The target was large ribosomal subunit protein bL9.

Target sequence: MKVILLKDVKGKGKKGQVVNVSDGYATNFLFPRGLAEEANNNNMNILNRKNEIERKKKLEEIEEAQKLAEDLKDKEIKIIAKAGENGKLFGAITNKDIALEIKKKFNLDIDKKKVVMDTIKLAGAYDAELKLYAEISTRIRIVVVAQ

Starting minibinder sequence: SAEAARRRRDRLDGLFFELGLRRWARARREGDRAEVEKVERELQARFPRSPAGILFRYFVASSGSPPSPEEIRAAGRILRRSLRIAERQ

Computed backbone of the complex, before any changes:
């Protein structure tokens, strides 16, 4: 019979999958343990609706990340930092510092791990990559001005 | 102009992806396994490392029902937008 797995079952499939198993295995093992339920019309309708909601949510998340990527592309963050005579910064600028500046300037919460850049040790202009979603990223400019 | 040519290519890629998804969804509804596999190979070959590939894997993993026409159009918009973002870098 066809069953919907309610939990991962080794050798049979993962939670949410529809798999075909022997009737005895379903009735004597899976159902009593809450590991699966019968894939009847009602249960399949519920499963399909849940999957449709999840797909819609994922599409919305992707579109929102793309709009954000377009809005941020080539935007500039200006940082004024203390430096010596040759522009060498007294303190290096890291992805943590850039994540804080992004929050301040764009009101965007971004994990510092999603800000991809080299540590900045000299005044000058640099680029950073912002990883906003799976395979959706954008580039911003960082301008460090010696004070 | 090079910009006009790029916009035309992006539109054609979006249409190719949308049509591919419609073929895939129909083949799924009809139980035509050979056509499903053919379309999957074609889309993977055309869009191997793009947002379209990610979206297609989502639709494949969501095996309950095929995507609606509205979802297919959204996937096309996502592909076209991703191409614009890449080109402006």
């Amino acid at each position: 019979m066809k069953v919907i797995l309610l939990k991962d079952v080794k050798g049979k499939g993962k939670k949410g999958q529809v798999v075909n198993v022997s009737d005895g295995y379903a009735t004597n093992f899976l159902f009593p343990r809450g590991l699966a339920e019968e894939a009847n019309n009602n249960n399949m309708n519920i499963l399909n609706r849940k999957n449709e909601i999840e797909r819609k949510k994922k599409l919305e998340e992707i579109e929102e990340a793309q709009k954000l990527a377009e809005d941020l592309k080539d935007k500039e963050i200006k940082i004024i930092a203390k430096a010596g005579e040759n522009g060498k910064l007294f303190g290096a600028i890291t992805n943590k510092d850039i994540a804080l500046e992004i929050k301040k300037k764009f009101n965007l919460d971004i994990d510092k791990k999603k800000v991809v850049m080299d540590t900045i040790k000299l005044a000058g202009a640099y680029d950073a990559e912002l990883k906003l979603y799976a395979e959706i990223s954008t580039r911003i400019r960082i301008v460090v001005v010696a004070q | 102009s090079a910009e006009a040519a790029r916009r035309r290519r992006d539109r054609l890629d979006g249409l190719f992806f949308e049509l591919g998804l419609r073929r895939w969804a129909r083949a799924r509804r009809e139980g035509d396994r050979a056509e499903v596999e053919k379309v999957e190979r074609e889309l993977q070959a055309r869009f191997p490392r793009s947002p379209a590939g990610i979206l297609f894997r989502y639709f494949v993993a969501s095996s309950g029902s095929p995507p609606s026409p509205e979802e297919i159009r959204a996937a096309g918009r996502i592909l076209r937008r991703s191409l614009r973002i890449a080109e402006r870098q």

The structures and the effects of every substitution were computed, not measured.

## Trial 1: F59->W

Provided F59->W was present, the binder's hold on the target was predicted to tighten. In the binder's third helix, F59 had rested against target R55 and L59, and tryptophan kept both partners. Elsewhere, binder P51 gained contact with target E135 and I136, and binder L55 with target K58, while binder I78 lost its packing against target Q66. The larger ring may have adjusted how the helix sat, but its own contacts did not explain the gain. This variant became the current lead.

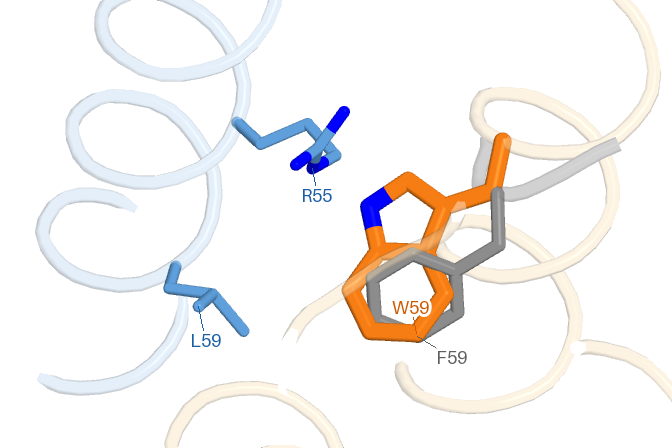
F59->W beside target R55 and L59, with the old side chain in gray, the new one in orange and target residues in blue. Here and below, any dashes link polar atoms that lie close in one sampled model; the text counts only contacts that most of the models share.

## Trial 2: E71->R

The E71->R variant was predicted to lose a great deal of affinity. E71, in the binder's fourth helix, had formed a salt bridge with target R55 and lain against both R55 and L59. With arginine there, the binder could not be placed reliably. The likely reason was that the substitution replaced an attraction with two positive charges facing each other. E71 stayed.

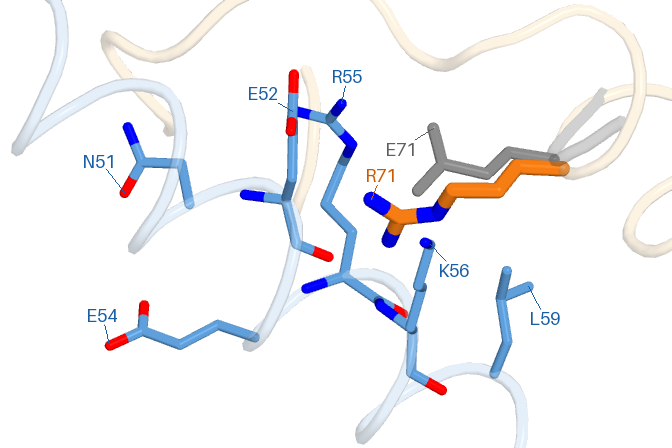
E71->R, overlaid on the earlier design's pose, among target residues including E52, R55, K56 and L59.

## Trial 3: S50->T

For predicted binding, S50->T was inconsequential. This binder loop serine only grazed target E135, as did threonine. Threonine keeps the hydroxyl and adds a methyl group, which apparently found nothing useful to rest against. The substitution was not kept.

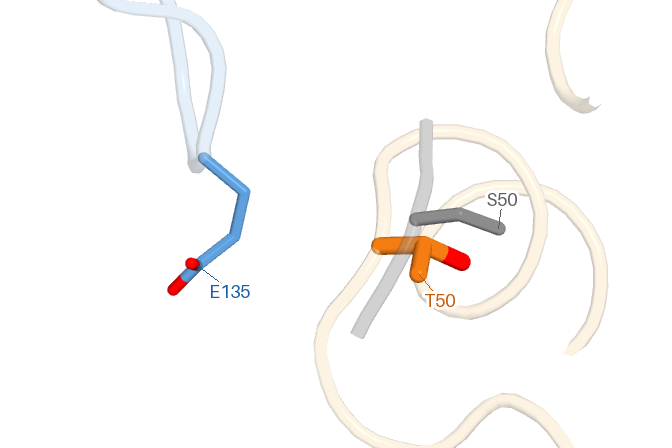
S50->T beside target E135.

## Trial 4: S63->E

With S63->E in place, the binder's modelled hold stayed about the same. S63, in the loop between the binder's third and fourth helices, had hydrogen-bonded to the backbone of target V18. Glutamate gave up that bond and lay against target Q17, while its own backbone still bonded to target N51. Binder S65 also gained a hydrogen bond to target E52. The gains and the loss plausibly cancelled, and the current lead kept serine.

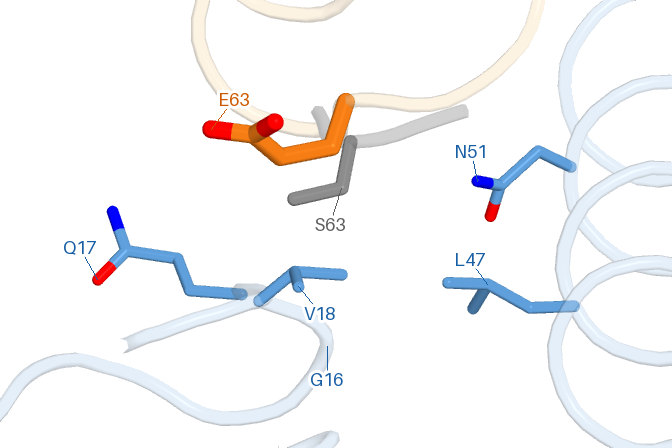
S63->E with target G16, Q17, V18, L47 and N51.

## Trial 5: P67->D

The P67->D variant lost predicted affinity. Proline, in the same binder loop, had only brushed target R55. Aspartate formed a salt bridge with it, but also came close to the negative charge of target E52. The backbone hydrogen bonds from binder S63 and S65 to target N51 and N48 disappeared, as did binder P51's contact with target E135.

Proline restricts the backbone, so a looser loop and the charge repulsion may together have cost more than the salt bridge supplied. P67 was retained.

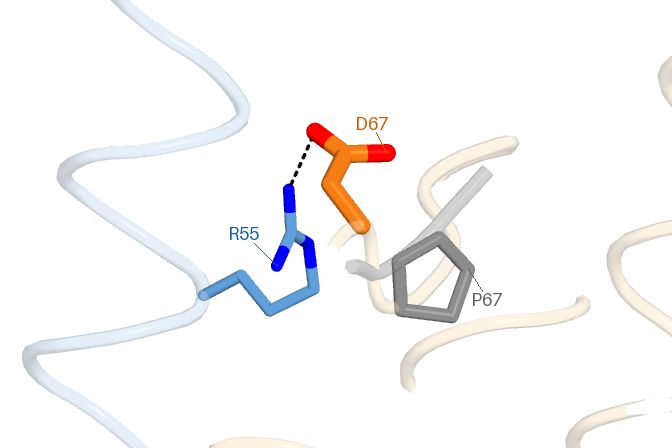
P67->D beside target R55.

## Trial 6: W59->M

For computed binding, W59->M made little difference. Methionine, a flexible hydrophobic residue, kept tryptophan's contact with target R55 but not with target L59. Binder S62 gained contact with target N51, and the hydrogen bonds of binder S63 and S65 shifted from target N51 and N48 to N48 and E52, respectively. Binder I54 lost contact with target A134. An aromatic ring thus appeared dispensable here, though the current lead kept tryptophan.

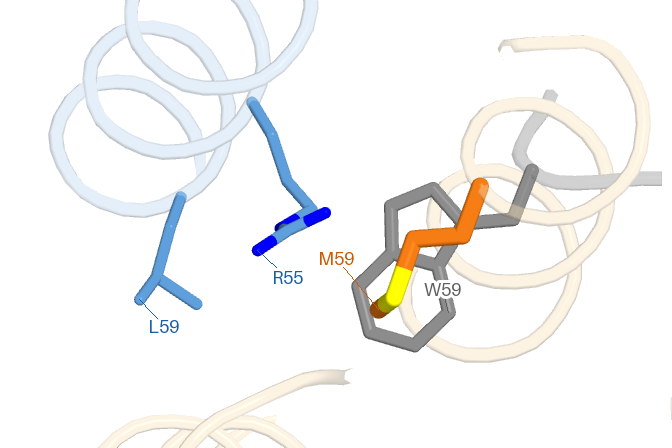
W59->M with target R55 and L59.

## Trial 7: W59->Q

With W59->Q present, the binder's grip was predicted to hold. Polar glutamine only skimmed target R55 and K58, and binder P51 and I54 lost their packing on target A134, E135 and I136. Binder P66 gained a backbone hydrogen bond to target R55, binder I78 settled against target Q66, and binder R81 approached the like-charged target K67.

Since both methionine and glutamine roughly matched tryptophan, bulk alone was a poor explanation for its advantage over phenylalanine. W59 remained.

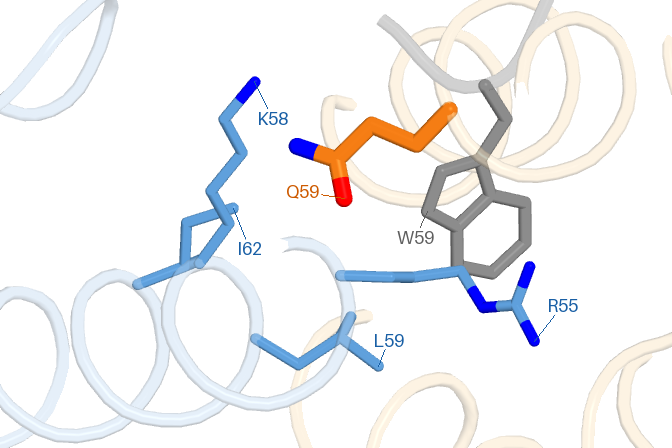
W59->Q with target R55, K58, L59 and I62.

## Trial 8: R77->E

The R77->E variant roughly kept the predicted affinity of the current lead. R77, in the binder's fourth helix, had formed a salt bridge with target E63. Glutamate found no lasting partner, while neighboring binder I78 gained packing against target Q66. The rest of this interface apparently absorbed the loss of the bridge. The substitution was not carried forward.

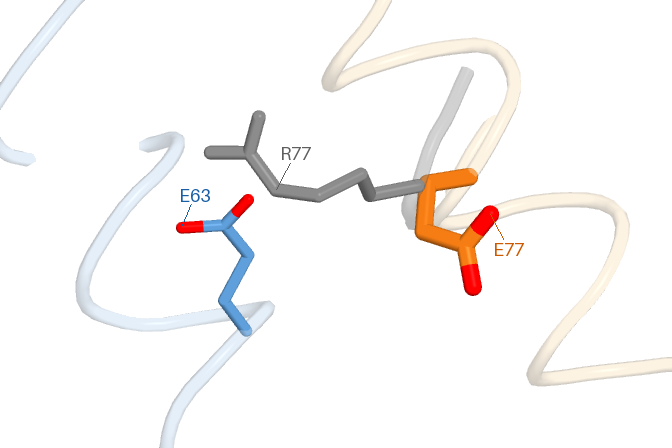
R77->E beside target E63.

## Trial 9: R49->Y

For modelled binding, R49->Y was neutral. Arginine in this binder loop made only glancing contact with target E135, and tyrosine did no more. Binder I78 gained contact with target Q66 as binder I54 lost it with target A134. The arginine's charge seemed to contribute little despite the nearby glutamate, but tyrosine offered no advantage and was set aside.

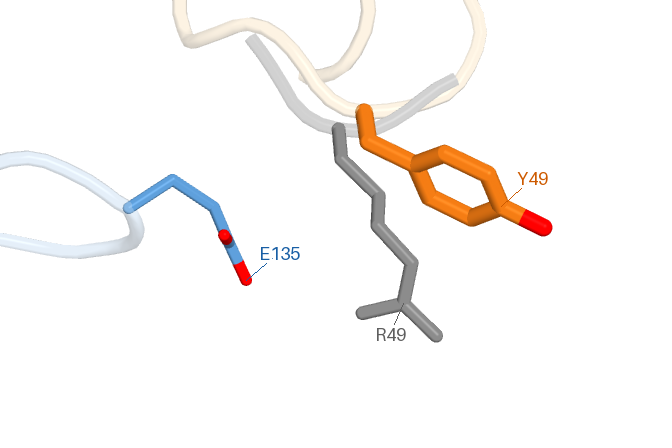
R49->Y beside target E135.

## Trial 10: R49->V

With R49->V in place, the computed hold was essentially unchanged. The short, branched valine rested against target E135 more substantially than arginine had, and binder I78 again met target Q66. Three very different side chains had now performed alike, suggesting a tolerant position at the edge of the interface. R49 stayed.

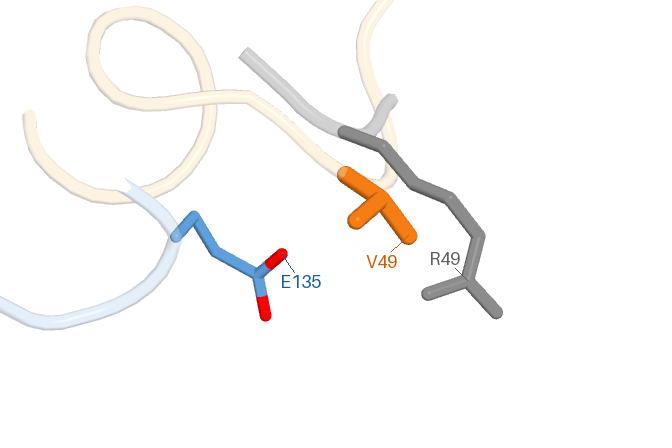
R49->V beside target E135.

## Trial 11: I78->L

The I78->L variant was predicted to lose affinity. I78, in the binder's fourth helix, had nestled against target L59, I62 and E63, with a backbone hydrogen bond to target Q66. Leucine kept the packing partners but lost the bond. Binder P51 and I54 lost contact with target E135 and A134, and binder Y58 lost a hydrogen bond to target E54, although binder R57 gained a salt bridge with target E135.

Isoleucine and leucine are the same size but branch at different carbons, so shape probably mattered more here than hydrophobicity alone. I78 was retained.

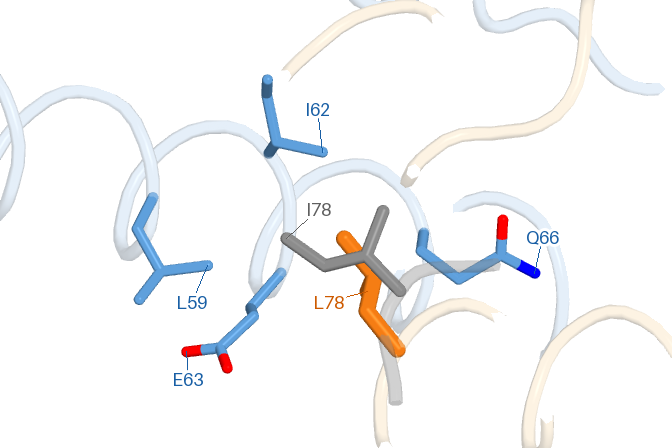
I78->L with target L59, I62, E63 and Q66.

## Trial 12: L55->E

For predicted binding, L55->E was beneficial. Leucine in the binder's third helix had lain against target K58 and L59, whereas glutamate lay against target K58 and I62. Binder S65 gained a hydrogen bond to target E52, binder I78 met target Q66, and binder R81 neared the positive target K67. Binder P51, I54 and Y58 lost their respective contacts with target E135, A134 and E54.

Glutamate's methylene groups can pack while its charged tip stays exposed, and that charge may have suited target K58, although no salt bridge appeared. The variant, carrying L55->E/F59->W, became the current lead.

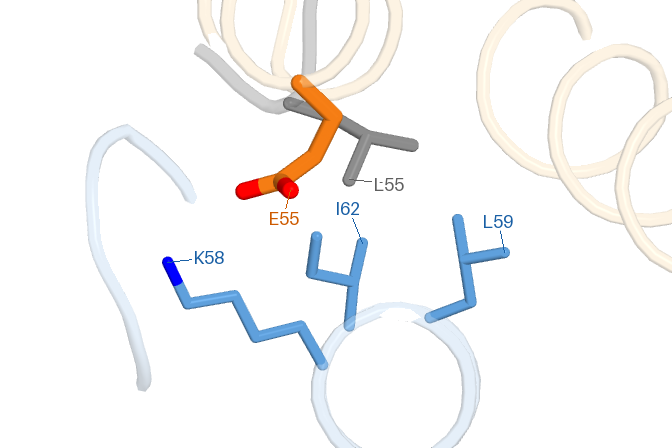
L55->E with target K58, L59 and I62.

## Trial 13: R77->E

When R77->E was introduced into this lead, the predicted hold loosened sharply. Binder R77 had again been paired with target E63, and glutamate left no dependable binding arrangement. The same substitution had been tolerated in trial 8, before L55->E. Perhaps the adjusted interface relied more on this bridge, or the more acidic binder tolerated another negative charge poorly. Either way, a neutral result in one sequence did not transfer to the next. R77 stayed.

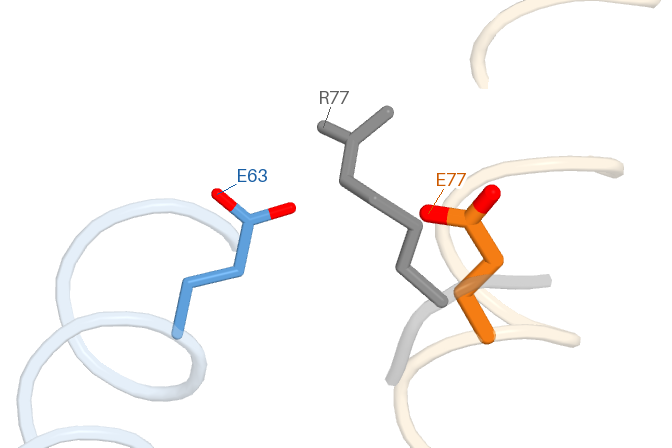
R77->E beside target E63.

## Trial 14: E71->R

The E71->R variant again suffered a large loss of predicted affinity. Binder E71 had still been bridging to target R55 and resting on target L59, and the arginine variant could not be positioned with confidence. The same result in two backgrounds strengthened the inference that a positive charge was unwelcome opposite target R55. The current lead kept E71.

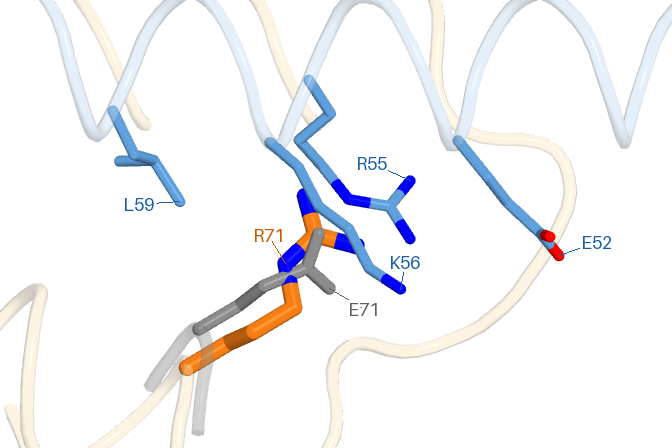
E71->R, overlaid on the earlier design's pose, with target E52, R55, K56 and L59.

## Trial 15: S63->E

For computed binding, S63->E was once more inconsequential. In this lead, the binder's loop serine only brushed target V18, M44 and N48. Glutamate lay against target V18 and made a backbone hydrogen bond to target N51. These closer contacts brought no clear benefit, for reasons the structure did not reveal, and serine was kept.

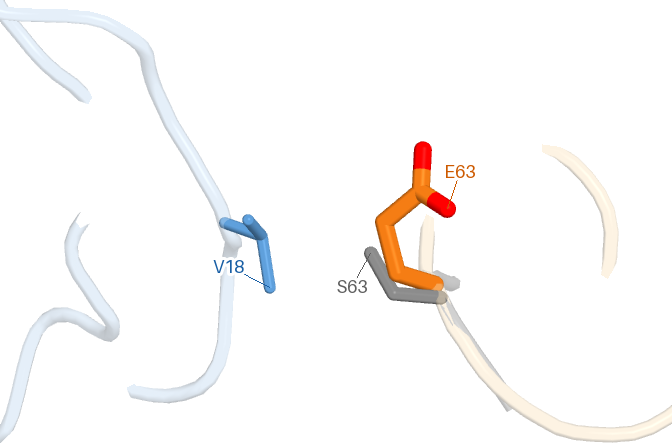
S63->E beside target V18.

## Trial 16: Y58->A

With Y58->A present, the binder's grip was expected to hold. Tyrosine in the binder's third helix by now only grazed target K58, and alanine made no persistent contact. Alanine removes nearly the whole side chain, so the result suggested that the ring added little in this lead. The substitution was not adopted.

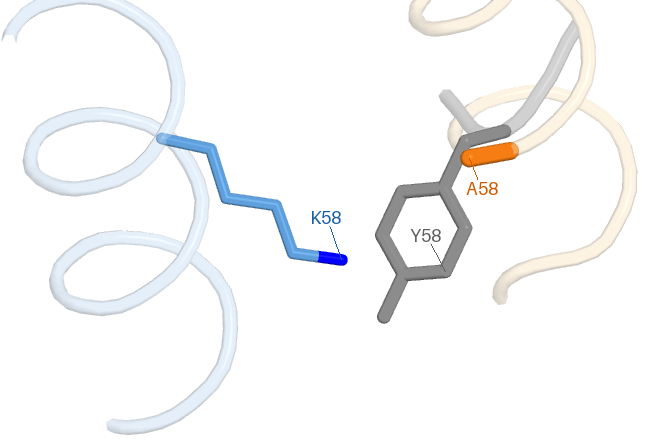
Y58->A beside target K58.

## Trial 17: A75->L

The A75->L variant gained predicted affinity. Alanine in the binder's fourth helix had made no stable contact, whereas the longer leucine reached target L59. Farther away, the backbone of binder A61 hydrogen-bonded to target Q17, and binder S63 lay against Q17 and bonded to the backbone of target V18. Binder S65 lost its hydrogen bonds to target E52 and R55. Covering more of the hydrophobic target L59 was a plausible source of the gain, though the loop's rearrangement may have contributed. The substitution was kept.

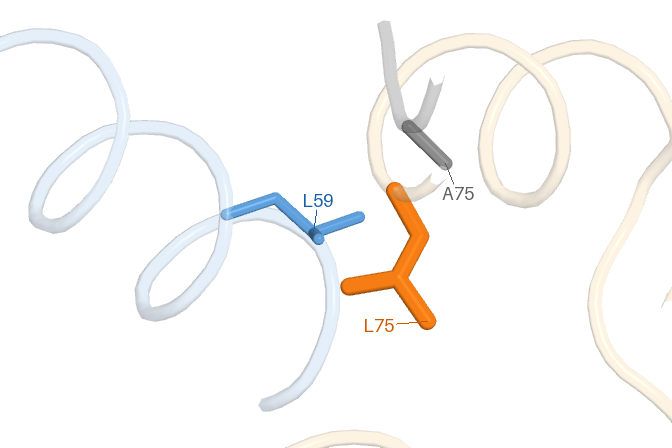
A75->L beside target L59.

## The final design

The best design carried L55->E/F59->W/A75->L. It was predicted to bind far better than the starting design, and its interface was modelled with confidence.

Final sequence: SAEAARRRRDRLDGLFFELGLRRWARARREGDRAEVEKVERELQARFPRSPAGIEFRYWVASSGSPPSPEEIRALGRILRRSLRIAERQ

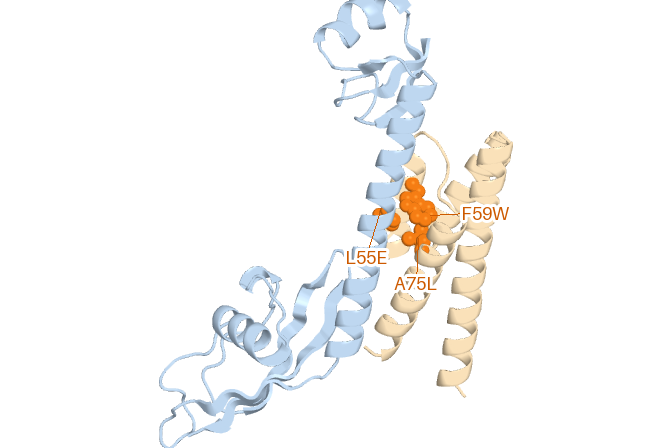
The final complex, with the target in pale blue, the binder in pale orange and the side chains that differ from the start as orange spheres.

## What the predictions favored

The interface centered on the target helix bearing R55, K58, L59, I62, E63 and Q66. Around target L59 and I62, the predictions favored well-fitted hydrophobic side chains: isoleucine at binder position 78 and leucine at 75. On either side they favored complementary charges, with binder E71 opposite target R55 and, once binder E55 was present, binder R77 opposite target E63. Glutamate was preferred to leucine at binder position 55, beside target K58. At binder position 59, tryptophan was preferred to phenylalanine, but methionine and glutamine did about as well as tryptophan.

Binder R81, S82, R84, I85 and R88 extended the interface along target E63, Q66, E70 and K73, and binder P51 and I54 covered target E135, though none of these was varied. Binder positions 49, 50, 58 and 63 tolerated the substitutions tried. The predictions argued against reversing the charge of binder E71 or R77, exchanging I78 for leucine, or replacing the loop's P67 with aspartate, even though that aspartate added a salt bridge.